# Interface edits in an antibody Fv designed against a class I SAM-dependent methyltransferase

Target, a class I SAM-dependent methyltransferase: MTDDRERWNEKYSSDDQFELPEDPIPELERRIDTLPDGRALDVATGTGRNAICLATQGYDVEAVDVSDEALERARRWADERDADVEWIRADLTDPDSGFDLEADAYDLITVSFFAALDLLPDLKEALAPGGVLVYEHHLRSSEPVEIGPSSDRHRYRSNDLLRACLDLTILTYEERRCAVNDGTAAVMTLVARNSSGGAQSYPDLSRERT

Starting Fv, numbered sequentially along each chain: VH: QVQLQESGPGLVAPSQSLSITCTVSGFSLSSKLVNWVRQPPGKGLEWLGMINGLGGTHYNSALKSRLSISKDNSKSQVFLKMNSLHTDDTARYYCARKEHMGMGYWGQGTTLTVSS VL: DIVLTQSPASLSASVGETVTITCRASGNIGDKLAWYQQKQGKSPQLLVYYASSLADGVPSRFSGSGSGTQYSLKINSLQPDDFGSYYCQHGSLRTSTFGGGTKLEIK

The predicted pose of the binder on its target:
Amino acid sequence: MTDDRERWNEKYSSDDQFELPEDPIPELERRIDTLPDGRALDVATGTGRNAICLATQGYDVEAVDVSDEALERARRWADERDADVEWIRADLTDPDSGFDLEADAYDLITVSFFAALDLLPDLKEALAPGGVLVYEHHLRSSEPVEIGPSSDRHRYRSNDLLRACLDLTILTYEERRCAVNDGTAAVMTLVARNSSGGAQSYPDLSRERT
Amino acid sequence: QVQLQESGPGLVAPSQSLSITCTVSGFSLSSKLVNWVRQPPGKGLEWLGMINGLGGTHYNSALKSRLSISKDNSKSQVFLKMNSLHTDDTARYYCARKEHMGMGYWGQGTTLTVSS
Amino acid sequence: DIVLTQSPASLSASVGETVTITCRASGNIGDKLAWYQQKQGKSPQLLVYYASSLADGVPSRFSGSGSGTQYSLKINSLQPDDFGSYYCQHGSLRTSTFGGGTKLEIK
Repeated sequence: MTDDRERWNEKYSSDDQFELPEDPIPELERRIDTLPDGRALDVATGTGRNAICLATQGYDVEAVDVSDEALERARRWADERDADVEWIRADLTDPDSGFDLEADAYDLITVSFFAALDLLPDLKEALAPGGVLVYEHHLRSSEPVEIGPSSDRHRYRSNDLLRACLDLTILTYEERRCAVNDGTAAVMTLVARNSSGGAQSYPDLSRERT
Repeated sequence: QVQLQESGPGLVAPSQSLSITCTVSGFSLSSKLVNWVRQPPGKGLEWLGMINGLGGTHYNSALKSRLSISKDNSKSQVFLKMNSLHTDDTARYYCARKEHMGMGYWGQGTTLTVSS
Repeated sequence: DIVLTQSPASLSASVGETVTITCRASGNIGDKLAWYQQKQGKSPQLLVYYASSLADGVPSRFSGSGSGTQYSLKINSLQPDDFGSYYCQHGSLRTSTFGGGTKLEIK
């Protein structure tokens, strides 16, 4: 019987096998100083890269994922950082999951590389007045892309998310190609605020990080 | 158990500099935001500034030119420095950890008297 | 910068009475308002955060309310231990400010 500690030790003895904590997505990190303070929800948090970043900035963070394995890794990485995140195992698409989104509950909601279009009405209702949704996801591309879901079913069409969020104030919307390690990705970024009216305040983009 | 404790010189002459140390335990400075607050005798609370987990600092705009906040994560210490002291800087100085956009854990404070 | 105007500056009341302290912000702060109690010679203690959420261990006779620019702390059925000073505070990730305080004295 080879115990898991022996396998784990072999993993650590190889620096190229050593797991490092993931950085937050660059688009979140760049904008962090222009986003509202307070309560944050990270949807489909995975290993917690965005949630941990938000917690170290001072947000009160809840992070939800259906995967026990992802959350276990996220908890370990957060413990190493002493980052305080409320980790929630739930399937937000299942009404019997025991996790309900309350109206006006969050100042910031982040969704990174998860197809949450069916959840979007609930996510928008959960934004507090002036709250911001930051959503980044993969697009269907007519050119080859190596990064992201293998199935177009899990990729958005151009403008899908923009159209679904026109009841919010769109602060930024962008569709682009980008280089990721050894490949390319086609992605969109949406930053939308729960606010309305013909005259509003706007973020000072000179406060974005470089 | 979360604790914060301030230590400082007690008595300083005008025009000199203040250095106060906040020693923390029960949490890591690498992930938590710490505020500095003062209270002159018989008066209210005045926020001085903060340092976040990543080392970013922000200051009360009226005092910014005289203040510097730094930390040493490995020693669990946060430092407040204030230059060009006046007798009006006589106060009790606190460090406090951020909780829910407020301050949930406070040190006992340390009294600074600025007098000749 | 947000300015908090707290009133009254001083208040006398008897044990068993109910009192209300108000805090007005110079601009919309959402619900990012906290209340503190400070007894003579002691550090401040957090009572309320996010305008209406009670901090752990705070008795339910304390309650906070308000939104936008207008906020209140209500203390029902005053106890001897409730006399002291009270402060409101607005905090963000980059700034913080306190109200001027309210001294609650026994009548």

All structures and binding outcomes here were computational predictions, and none came from an assay.

## VL loops facing the target's D37 and R39

In round 1, with S to R at VL position 92, the complex was predicted to be far more loosely bound than the starting design, which served as the reference. This CDR-L3 serine had only grazed the target's D37. Arginine could in principle pair with aspartate, but the variant had no reliable pose, perhaps because the long side chain lacked room.

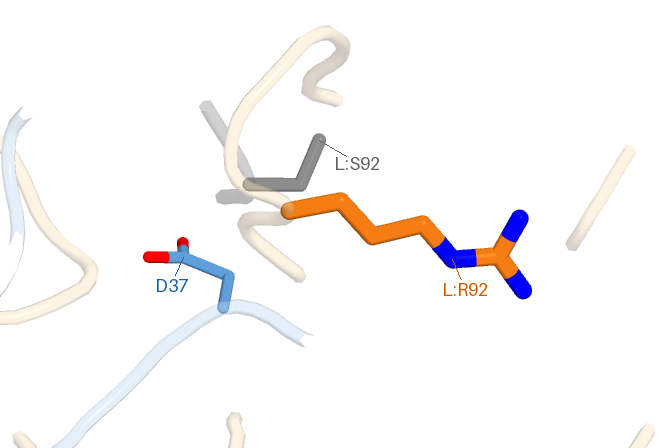
S to R at VL position 92 is shown beside the target's D37, with the old side chain gray, the new one orange and target residues blue. Each close-up shows one of several predicted models, with close polar atoms joined by dashes; the text goes by what most predictions agree on, which may be fewer bonds.

In round 2, Y to G at VL position 50 left predicted affinity much lower. The CDR-L2 tyrosine had lain against the target's G38, R39 and D60 and hydrogen-bonded to D60. Glycine offers neither a ring for packing nor a hydroxyl, which probably explained why the Fv could no longer be placed with confidence.

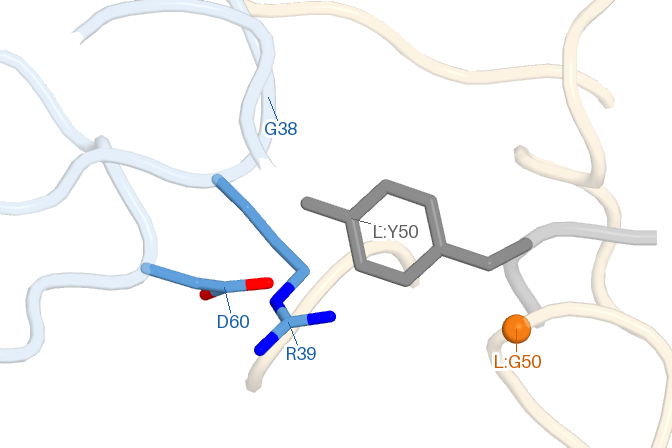
Y to G at VL position 50 is shown with the target's G38, R39 and D60.

When round 3 introduced Y to M at VL position 50 and R to L at VL position 94, modelled binding declined sharply. VL R94, in CDR-L3, had formed salt bridges with the target's D33 and D37 and a hydrogen bond to the D33 backbone, despite lying near the like-charged R207. Leucine could make none of these bonds, and methionine lacked the hydroxyl that VL Y50 had offered D60. No dependable pose emerged, and either edit could have been responsible.

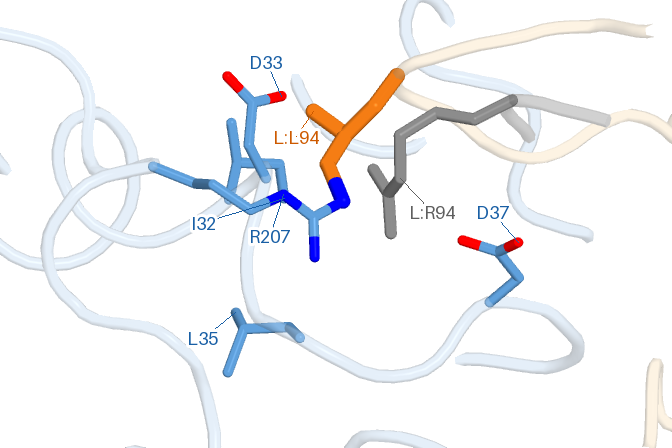
R to L at VL position 94 is shown with the target's I32, D33, L35, D37 and R207.

## VH loops and their VL neighbours

In round 4, the predicted outcome for S to R at VH position 31 with L to S at VH position 54 was a large loss against the reference. VH S31, in CDR-H1, had hydrogen-bonded to the backbone of the target's R81 and D82, while VH L54, in CDR-H2, had merely brushed Q57 and R81. The variant's pose was uncertain. Arginine may have been too bulky so close to the target backbone, although its effect was not isolated.

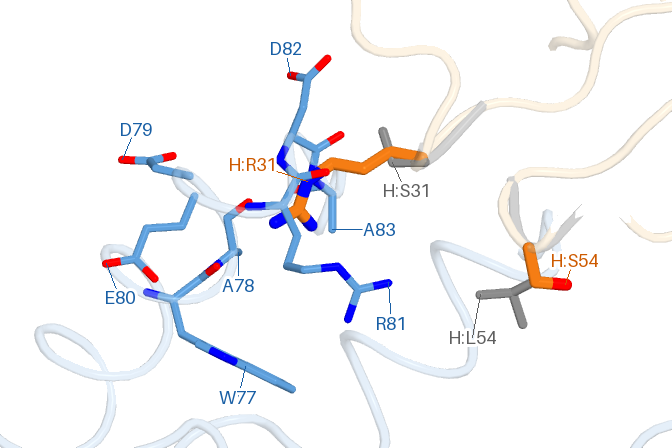
S to R at VH position 31 and L to S at VH position 54 are overlaid on the earlier design's pose, beside target residues W77 to A83.

Round 5 combined K to H at VH position 32 with M to A at VH position 101, and predicted affinity fell steeply. The lysine had donated a hydrogen bond to the backbone of the target's D82, and the CDR-H3 methionine had covered D37 and G38. Alanine would leave much of that loop surface bare, but with paired edits and no trustworthy pose, the cause stayed open.

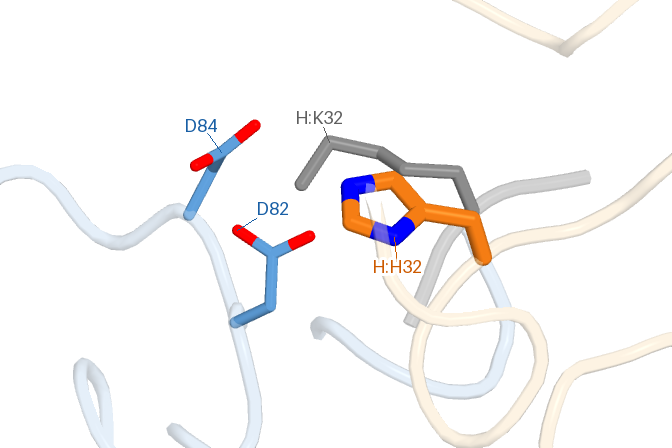
K to H at VH position 32 is shown with the target's D82 and D84.

In round 6, with S to D at VH position 31 and M to Y at VH position 101, the modelled complex seemed much more loosely bound and had no well-defined pose. Aspartate would replace a hydrogen-bond donor with a negative charge beside the target's D82. A rigid tyrosine ring might also have fitted D37 and G38 less well than flexible methionine.

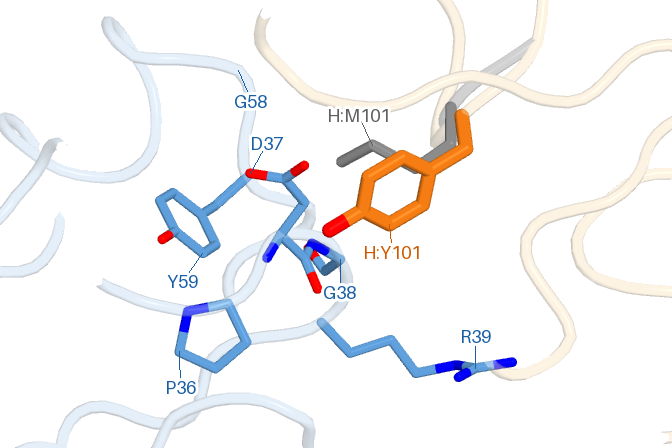
M to Y at VH position 101 is overlaid on the earlier design's pose, with the target's P36 to R39, G58 and Y59.

In round 7, S to A at VH position 31 together with K to P at VL position 32 left computed affinity far lower, again without a credible pose. Alanine removed the hydroxyl that had bonded to the target backbone. Proline removed a CDR-L1 salt bridge to the target's D107 and may have distorted that loop. The two effects could not be separated.

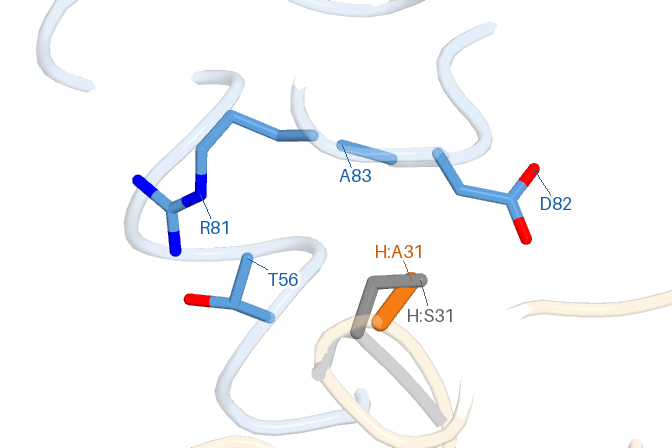
S to A at VH position 31 is overlaid on the earlier design's pose, with the target's T56, R81, D82 and A83.

When round 8 introduced K to H at VH position 32 and L to I at VL position 93, predicted binding improved, and the variant became the reference. The histidine gave up lysine's bond to the target's D82 backbone, instead resting against D82 and hydrogen-bonding to D84. The isoleucine kept leucine's backbone bond to D37 and its packing on D37, G58 and Y59.

Elsewhere, VH G53 and L54 engaged the target's T56, and VH K98 gained a salt bridge to D60. VH H100 lost contact with D60, and VH S31 lost its bond to D82. Neither edit could be credited alone, but the tolerance of histidine here pointed to the alanine as the likelier problem in round 5.

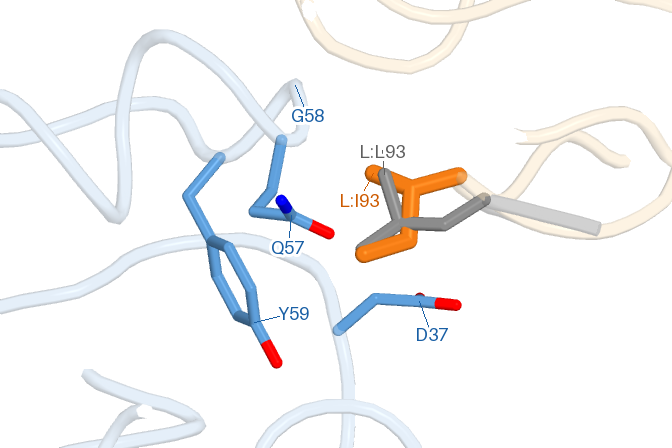
L to I at VL position 93 is shown with the target's D37, Q57, G58 and Y59.

In round 9, the computed outcome for S to K at VH position 28 with G to A at VL position 91 was a gain, and both edits were carried forward. The CDR-H1 lysine retained serine's backbone bond and packing with the target's D82, and added a hydrogen bond to the E80 backbone. A long, positive side chain plausibly suited this acidic helix end. VL position 91 made no lasting target contact with either residue, but nearby VL R94 gained a hydrogen bond to the target's Y59. Alanine may therefore have helped by steadying CDR-L3.

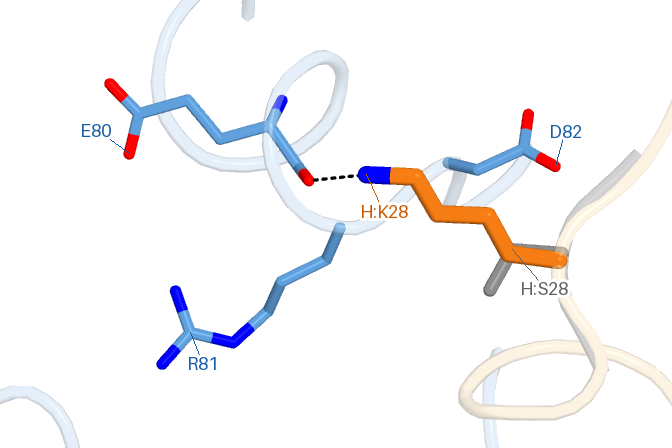
S to K at VH position 28 is shown with the target's E80, R81 and D82.

## Charged and polar positions across VH and VL

Round 10 paired D to F at VL position 31 with R to I at VL position 94, giving a large loss in predicted affinity. The aspartate had formed a salt bridge with the target's R39, though close to the like-charged D107. The arginine had bonded to the backbone of I32, D33 and L35, to Y59 and, through a salt bridge, to D37. Hydrophobic side chains could replace none of these bonds, and no convincing pose was found. As in round 3, the loss of VL R94 was a likely contributor but was not tested alone.

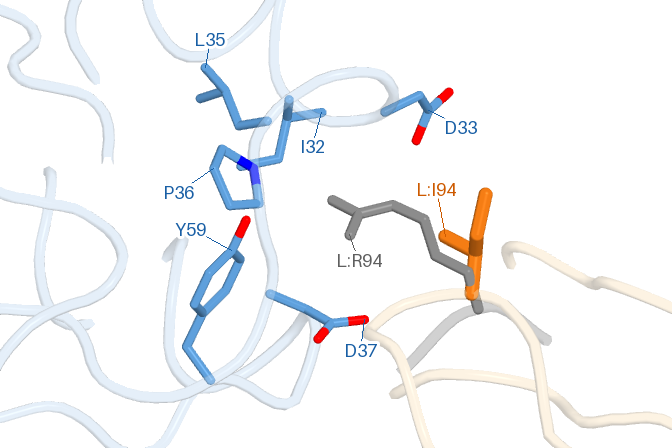
R to I at VL position 94 is overlaid on the earlier design's pose, with the target's I32, D33, L35, P36, D37 and Y59.

In round 11, with R to Q at VH position 97 and I to Q at VL position 93, the modelled complex seemed about as tightly bound, and the reference was kept. VH position 97 lost a marginal contact with the target's D84. The VL glutamine preserved isoleucine's contacts and added a hydrogen bond to the G38 backbone. This suggested that the position accepted either polar or nonpolar side chains of moderate size, although opposing effects of the two edits could have cancelled.

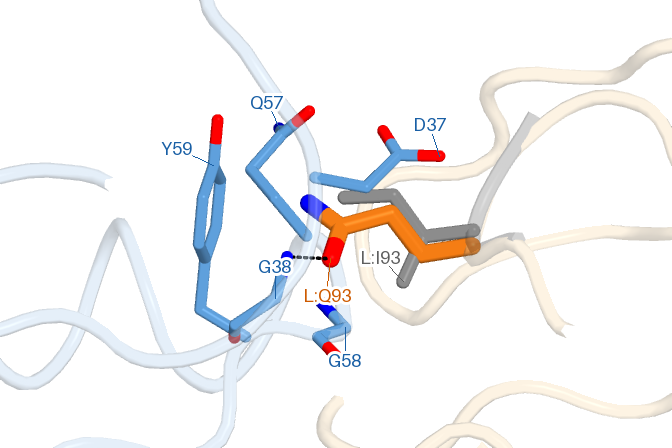
I to Q at VL position 93 is shown with the target's D37, G38, Q57, G58 and Y59.

In round 12, S to N at VH position 30 left predicted affinity roughly where it was, and the edit was not adopted. Both side chains only skimmed the target's T56 and R81, consistent with a peripheral position. VH L54 lost its packing against Q57 at no evident cost.

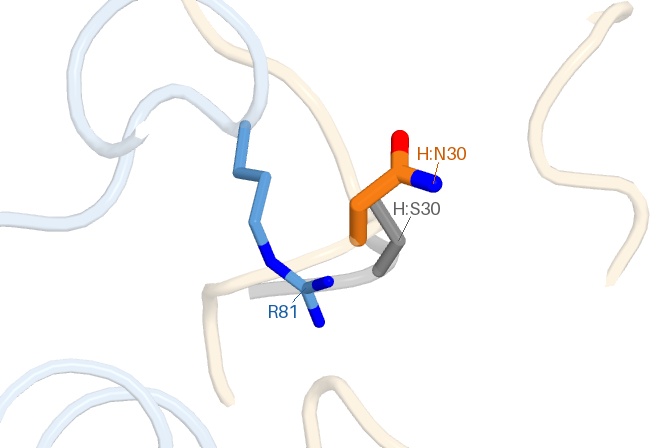
S to N at VH position 30 is shown with the target's R81.

When round 13 introduced K to L at VH position 98, modelled binding improved, and this variant became the reference. The CDR-H3 lysine had packed against the target's G58, hydrogen-bonded to its backbone and formed a salt bridge with D60. Leucine kept only the packing, so the contacts alone did not explain the gain. One possibility was that stripping water from the charged lysine had cost more than its bonds returned.

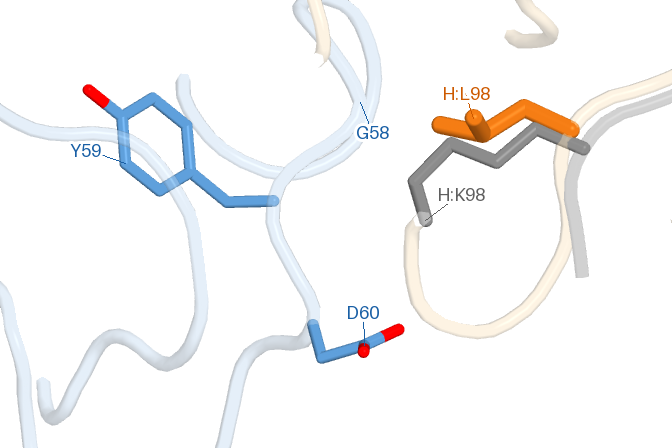
K to L at VH position 98 is shown with the target's G58, Y59 and D60.

In round 14, the predicted outcome for S to Q at VH position 31 was a loss, and the reference stood. Serine had hydrogen-bonded to the target's R81 backbone and packed against A83. Glutamine spread across R81, D82 and A83 but lost that bond. This single edit suggested a need for a short hydrogen-bond donor, in keeping with the arginine, aspartate and alanine variants.

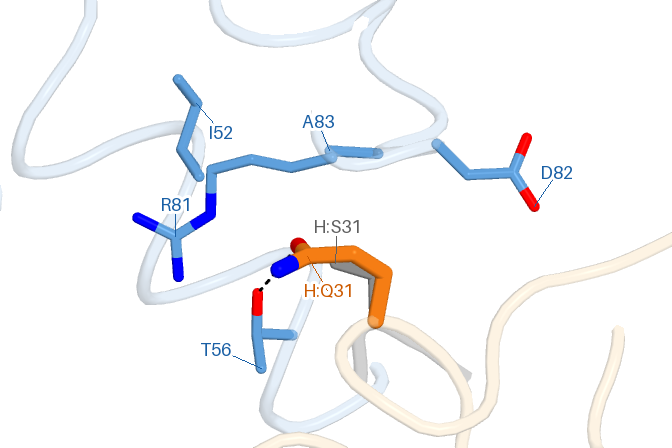
S to Q at VH position 31 is shown with the target's I52, T56, R81, D82 and A83.

## The interface as a whole

The best design came from round 13. It carried K28, H32 and L98 in VH and A91 and I93 in VL, and was predicted, with a confidently modelled interface, to bind far better than the start.

Its sequence was: VH: QVQLQESGPGLVAPSQSLSITCTVSGFKLSSHLVNWVRQPPGKGLEWLGMINGLGGTHYNSALKSRLSISKDNSKSQVFLKMNSLHTDDTARYYCARLEHMGMGYWGQGTTLTVSS VL: DIVLTQSPASLSASVGETVTITCRASGNIGDKLAWYQQKQGKSPQLLVYYASSLADGVPSRFSGSGSGTQYSLKINSLQPDDFGSYYCQHASIRTSTFGGGTKLEIK

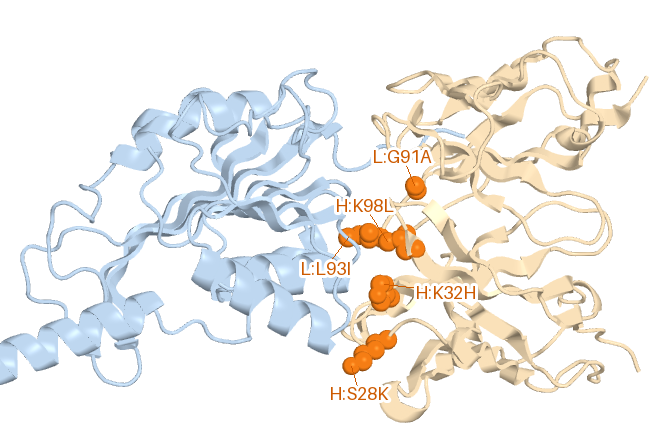
The whole final complex is shown with the target pale blue, the binder pale orange and the side chains that differ from the start as orange spheres.

Along the target's E80 to D84, the predictions favored hydrogen-bond donors in CDR-H1: a long K28, a small S31 and an H32, which in the final model bonded to D82. Around the target's D37, G38, G58 and Y59, they favored uncharged packing from VH L98, VH M101 and VL I93. VL Y50 supplied a ring against R39 and a hydroxyl for D60, which VH H100 also bonded. The best design kept three salt bridges, from VL R94 to D37, VL K32 to D107 and VL D31 to R39, although these positions were edited only in combinations.

The predictions argued against arginine at VL position 92, stripping the side chain from VL Y50 and lengthening VH S31. Less directly, they disfavored replacing VH M101 or making VL R94 hydrophobic. Even on this acidic surface, a positive charge did not always help: at VH position 98, leucine was favored over a salt-bridged lysine.